A minibinder against a bacterial DUF2321 domain-containing protein

The starting design was an 87-residue helical minibinder set against a largely loop-built surface of its target, a bacterial DUF2321 domain-containing protein. All structures and changes in binding described here were predicted by computation, and none was measured.

Target sequence: MNFDEESVPYHDVALVCLNGHVINDSVRNMPQFNKKFCDRCGEPTIQECPECKESIQGHYWTPGVFGVGKVPAPSFCQHCGKPFPWTKRRLAAAKEVAEQLNDISPAEKQQLKQTIDDLAHEGPRTEPAKLRFKTIMRKVGKESYDVMKGVVTDLVSETVKKSIFGG

Starting binder: QPNYKMVKLIEYYYKENNADELVDQVVDMFKGFSAKKIKKGMDEFFEYLEENAETSEEKKGYKKFSKKVEKKLTKKLKKRAKKEEKQ

Modelled complex:
Amino acid sequence: MNFDEESVPYHDVALVCLNGHVINDSVRNMPQFNKKFCDRCGEPTIQECPECKESIQGHYWTPGVFGVGKVPAPSFCQHCGKPFPWTKRRLAAAKEVAEQLNDISPAEKQQLKQTIDDLAHEGPRTEPAKLRFKTIMRKVGKESYDVMKGVVTDLVSETVKKSIFGG
Amino acid sequence: QPNYKMVKLIEYYYKENNADELVDQVVDMFKGFSAKKIKKGMDEFFEYLEENAETSEEKKGYKKFSKKVEKKLTKKLKKRAKKEEKQ
């Protein structure tokens, strides 16, 4: 989108596949890179929240700055608060792994599922969730730990990931 | 350090052999930039592409393309400056 010379900074639109791979974080400024399907996983791409239809936030363009970096897919829609499809898929996968762990009690499995929610929904409950996650996960074997790490890594922020798995 | 978005954009138009569209898009995207800043940035992006070319033919290709882009970019930025003077 082109503004006059007195324009302010603005957010572009992100095109993201249903598994969360960002295809183009600059749908408006660089439409030639838009694709209908992800070249990594084959899933369809979207540029609007499926629930409220508002655009998915992309790269932030500032007058005077060429722009740098890649924009990660957001986990939750900033207009309606609902999780994006890739967030739903990642949460479900992590909770399925929690349910299938053999070395912890049914009560610990439920605590772990809630803990995964609290790690993914960063807020006041996240700090105690880091401790609960590590305490429960000490009880599982290396293979189970590595599987859980694999499904949680893309669900949480880099800061949370470093805290619970080490840097 | 080169901006990967701008490098990717230049690569796209290089493969299309379309310096006109590259210049149009760059000037449009960066209306708030001075002409000097746009020209310096584009020179740096082309320098990166030339130094990281896989073959000498590709390096020569980017060098030829950059000269074409620089000419067209200079012309378009002068036209923009004349428009701004009349306002």

From the binder's first helix, K5 formed a salt bridge with target D25, while K8, L9 and Y12 covered target M30, Q32 and F33. From the second helix, Q25 and M29 met target N29. Binder F30, F33, K37 and F45 gathered around F66, in a target loop running from P63 to V71. Each variant was made from the template, the best design so far, and compared with it. Mutations always refer to the binder.

The first variant was K5R. Besides pairing with target D25, the lysine lay against target M30, H59 and W61 and hydrogen-bonded to the G69 backbone. The mutation was predicted to be beneficial and entered the template. Arginine kept those contacts and added a hydrogen bond to target H59, while binder L9 reached target F33. The broad guanidinium group probably suited a site with several polar partners.

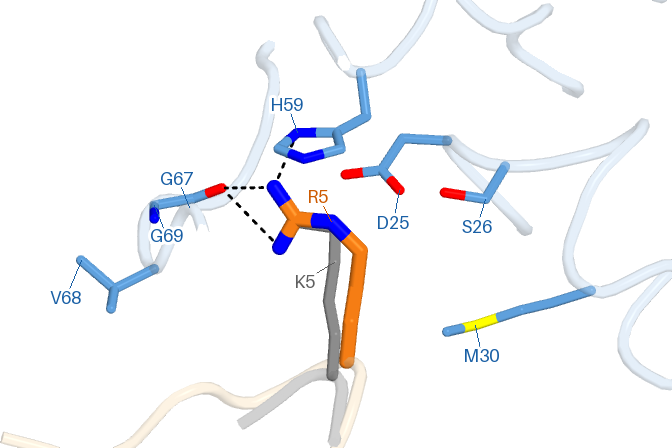
Binder K5R near target D25, M30, H59 and G69, with the old side chain gray, the new one orange and target residues blue. These views use one predicted model apiece and draw its polar contacts as dashes; only those that persist from model to model count as bonds in the text.

L9A/Y12H/F33Q altered two patches. Binder L9 and Y12 had shared target F33, and binder F33 had lain along target P63 to F66. Predicted affinity decreased sharply, and no reliable binding arrangement emerged. Losing so much hydrophobic surface was a plausible cause, though no single mutation could be blamed.

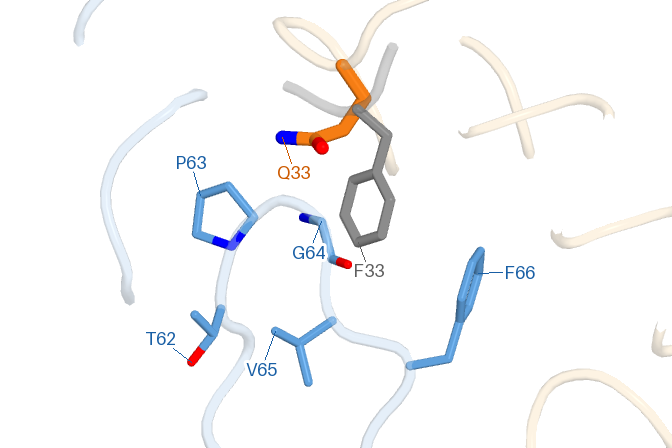
Binder F33Q beside target T62 to F66.

Y4K replaced a tyrosine that rested against target K70. It underperformed in silico. The lysine found no lasting partner, and binder K37 lost its hydrogen bond to target G64. Giving up the ring's contact and placing a positive charge near K70 may both have hurt.

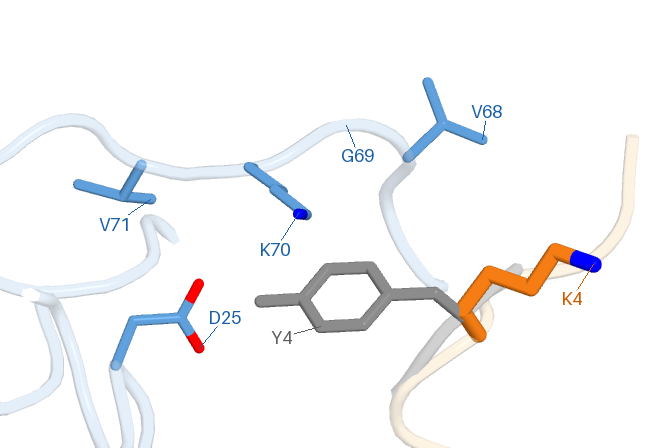
Binder Y4K near target D25, G69 and K70.

In N3D/M29V, the original asparagine hydrogen-bonded to the target G67 backbone and touched V68, and the methionine contacted target N29 and M30. The pair was predicted to strengthen binding, and both were carried forward. Binder D3 kept the hydrogen bond and settled against G67, while V29 touched target N29 and W61. A compact side chain may have fitted well beside the tryptophan, but the two contributions were not separated.

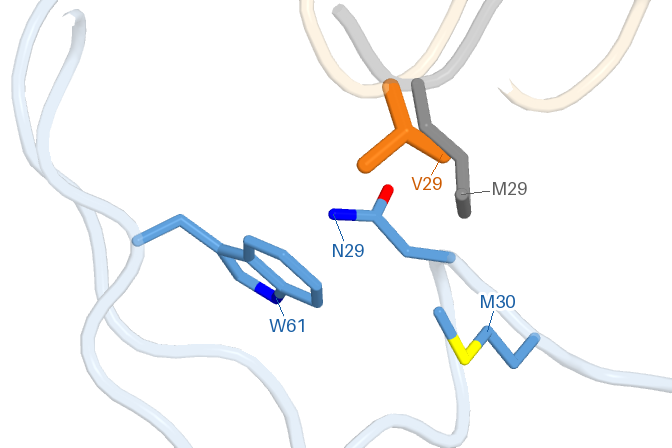
Binder M29V with target N29, M30 and W61.

G41W/R80M changed a third-helix glycine that only grazed target F66 and an arginine with no persistent target contact. This variant was predicted to be strongly deleterious. The tryptophan reached target G64 and F66, but binder F30 lost target W61 and binder F33 lost V65. The large ring may have displaced its neighbors, although R80M could also have contributed.

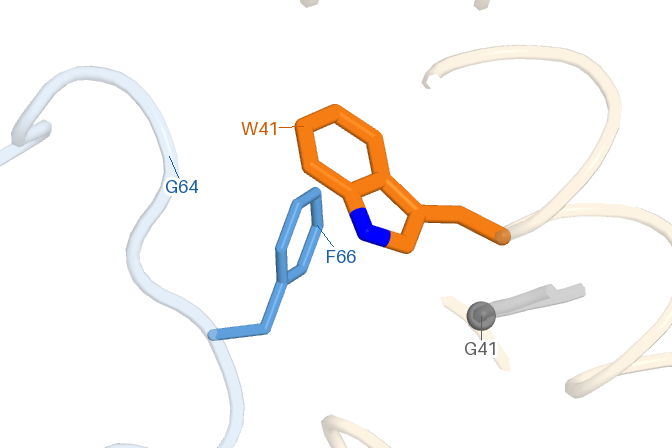
Binder G41W beside target G64 and F66.

Y12L/F45I exchanged two aromatic residues, the first lying on target Q32 and F33 and the second on target F66. Predicted affinity decreased. Leucine retained the tyrosine's partners, whereas isoleucine hardly reached F66, suggesting that the shorter side chain left that ring less well covered.

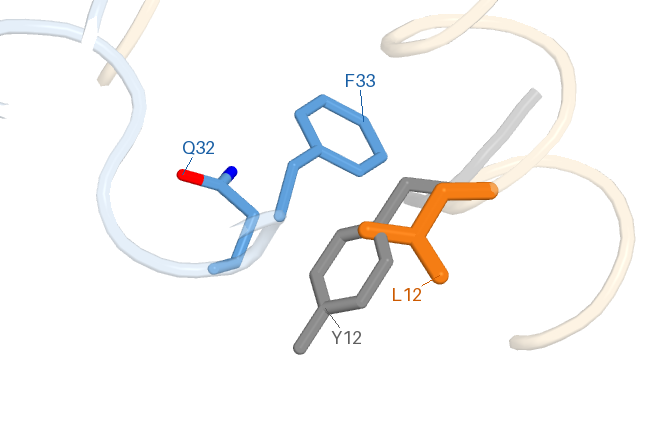
Binder Y12L against target Q32 and F33.

Next came Y4V/F33Y. In this template, Y4 hydrogen-bonded to target D25 and touched G69 and K70, and binder F33 still lined target P63 to F66. The combination was predicted to be neutral and was not kept. Valine only brushed K70, while the new tyrosine added hydrogen bonds to the backbone of target T62 and V65. A loss and a gain may have canceled, or both may have mattered little.

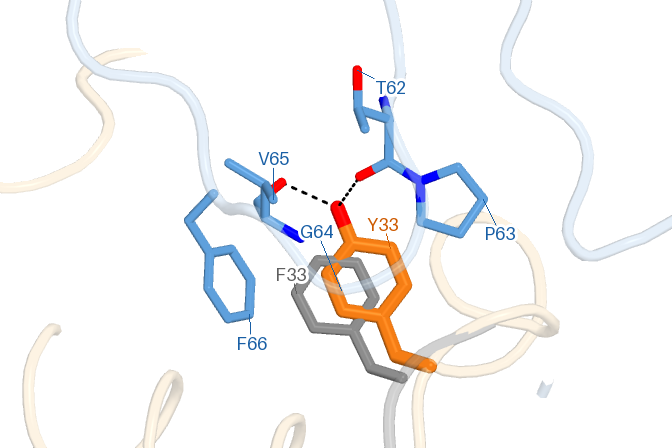
Binder F33Y along target T62 to F66.

R5L/Q25Y replaced the arginine paired with target D25 and a glutamine that hydrogen-bonded to target Q32 and the N29 backbone. It was predicted to diminish binding greatly, and the complex could not be modelled with confidence. Leucine can form neither a salt bridge nor side-chain hydrogen bonds, and tyrosine was probably a poor substitute for the slimmer amide.

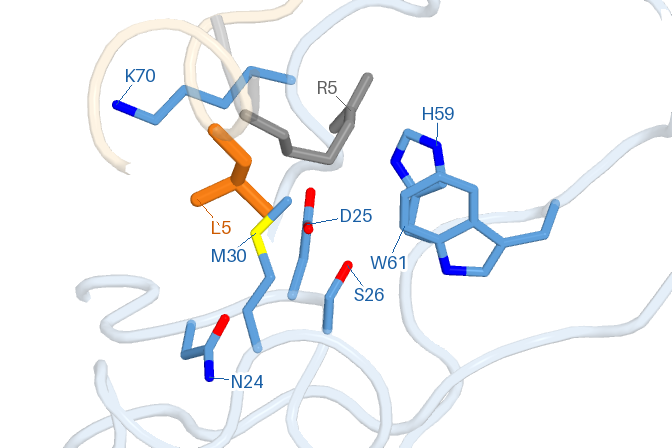
Binder R5L near target D25, M30, H59 and W61.

K8Y/V29Y put tyrosines where lysine had touched target F33 and valine had touched target N29 and W61. The variant underperformed badly in silico. With no dependable model of the complex, crowding by one or both rings was only a guess.

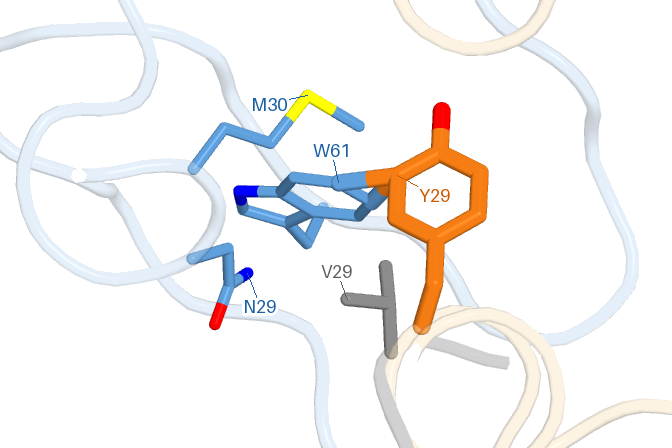
Binder V29Y with target N29, M30 and W61.

In V7M/K83E/E84A, the valine and lysine had no stable target contacts, and the glutamate sat near the similarly charged target D4. The set was predicted to weaken binding. Alanine removed that possible repulsion and grazed target M1, but binder Y4 and R5 lost their bonds to target D25, and R5 its bond to G69. Those losses may have explained the result, though how the mutations caused them was unclear.

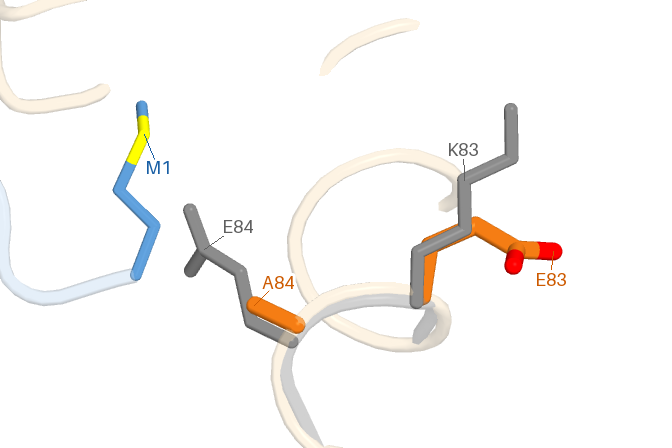
Binder E84A and K83E with target M1, the old binder laid onto the new pose.

D28N removed the charge from a second-helix residue that had no consistent target contact in the template. Predicted affinity was essentially unchanged, and the aspartate stayed. Asparagine also found no partner, so this charge seemed unimportant.

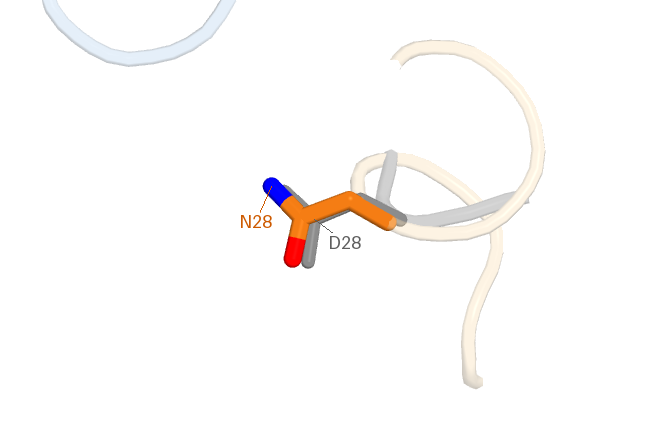
Binder D28N, with no target residue close enough to be drawn.

G41I/F45W enlarged both the glycine at the edge of target F66 and the phenylalanine resting on it. A large drop in affinity was predicted. Both new side chains touched F66, and binder M6 gained target M30, so the contacts alone did not explain the drop. Together with G41W/R80M, it hinted that position 41 had little spare room, though neither variant isolated that position.

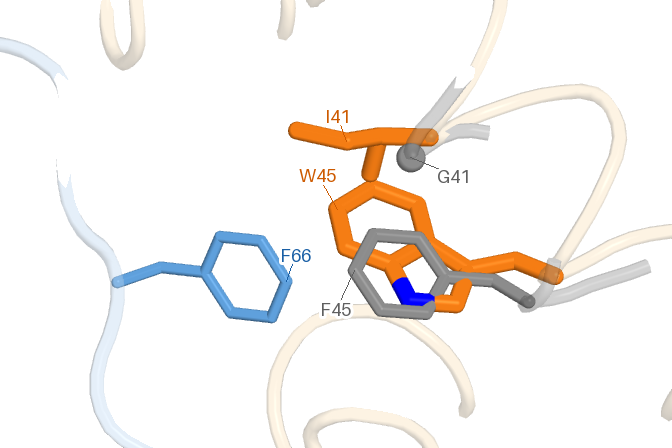
Binder F45W and G41I around target F66.

A19V/I38L/E50R changed three residues, none of which made lasting contact with the target. It outperformed the template in silico, and all three mutations were adopted. Only L38 joined the interface, against target F66. Binder D3 also reached F66, F30 gained target M30, and K31 formed a backbone hydrogen bond with target G64, while binder F33 lost P63. Leucine's different branching may have improved the fit around F66, but the other two mutations could have helped indirectly.

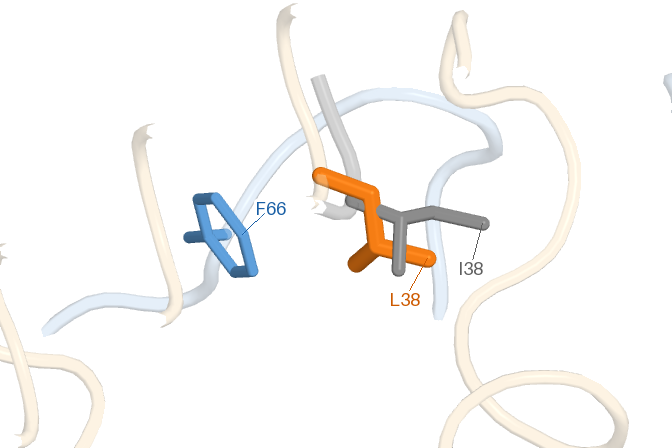
Binder I38L beside target F66.

R5L/V29N/G32L replaced the arginine bonded to target D25, H59 and G69, the valine against target N29 and W61, and a loop glycine skimming target P63 and G64. It was predicted to be highly deleterious, with no trustworthy placement on the target. Both variants containing R5L thus fared very poorly, consistent with a need for the arginine's polar contacts, although each carried other changes.

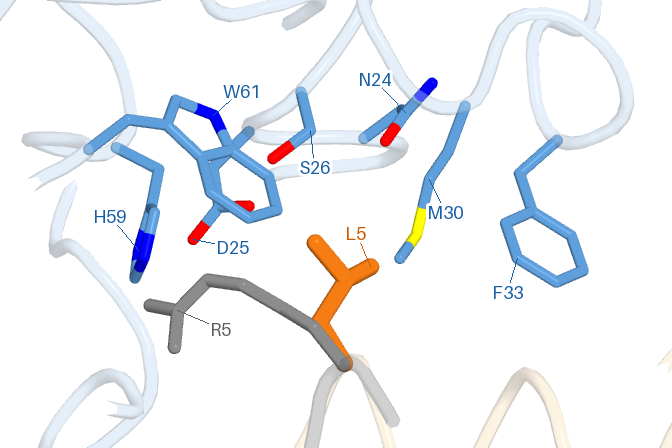
Binder R5L near target D25, M30, F33, H59 and W61.

In D3Y/F30M/K37Q, the aspartate and lysine had hydrogen-bonded to the backbone of target G67 and G64, respectively, and the phenylalanine had touched target M30, W61 and F66. Predicted binding weakened severely, and the binder's position became uncertain. Disturbing two polar attachments and a central ring at once was probably too much.

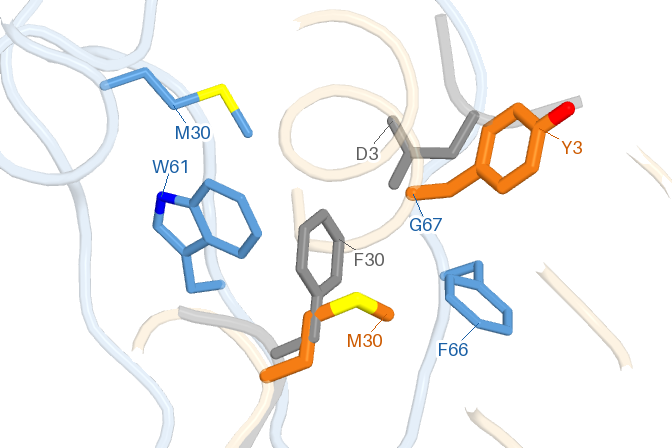
Binder D3Y and F30M near target M30, W61, F66 and G67, the variant laid onto the earlier design's pose.

The best design overall carried N3D/K5R/A19V/M29V/I38L/E50R. Its interface was modelled with confidence, and its predicted binding was far stronger than that of the starting design.

Final binder: QPDYRMVKLIEYYYKENNVDELVDQVVDVFKGFSAKKLKKGMDEFFEYLRENAETSEEKKGYKKFSKKVEKKLTKKLKKRAKKEEKQ

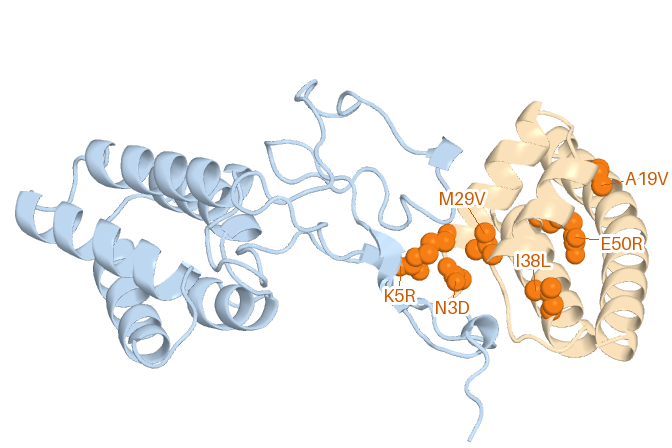
The whole final complex, with the target pale blue, the binder pale orange and the side chains that differ from the start as orange spheres.

For this target, the predictions favored arginine at binder position 5, linking target D25, H59 and G69, the only gain traced to a single mutation. They also favored a fitted hydrophobic cluster around target F66, built from binder F30, F33, L38 and F45, with glycine left at 41 and tyrosine apparently tolerated at 33. The best design placed compact V29 beside target W61, and L9 and Y12 over target F33. Polar side chains completed it, with binder D3 and K37 bonding to the target loop's backbone, Y4 to target D25, and Y13 and Q25 to target Q32.

The predictions disfavored lysine at binder position 4. On the less certain evidence of combined mutations, they also argued against leucine at 5, bulk at 41, tyrosine or asparagine at 29, and stripping hydrophobic surface from either patch. New contacts alone did not ensure better predicted binding, and the favored changes were conservative ones that preserved the main interactions.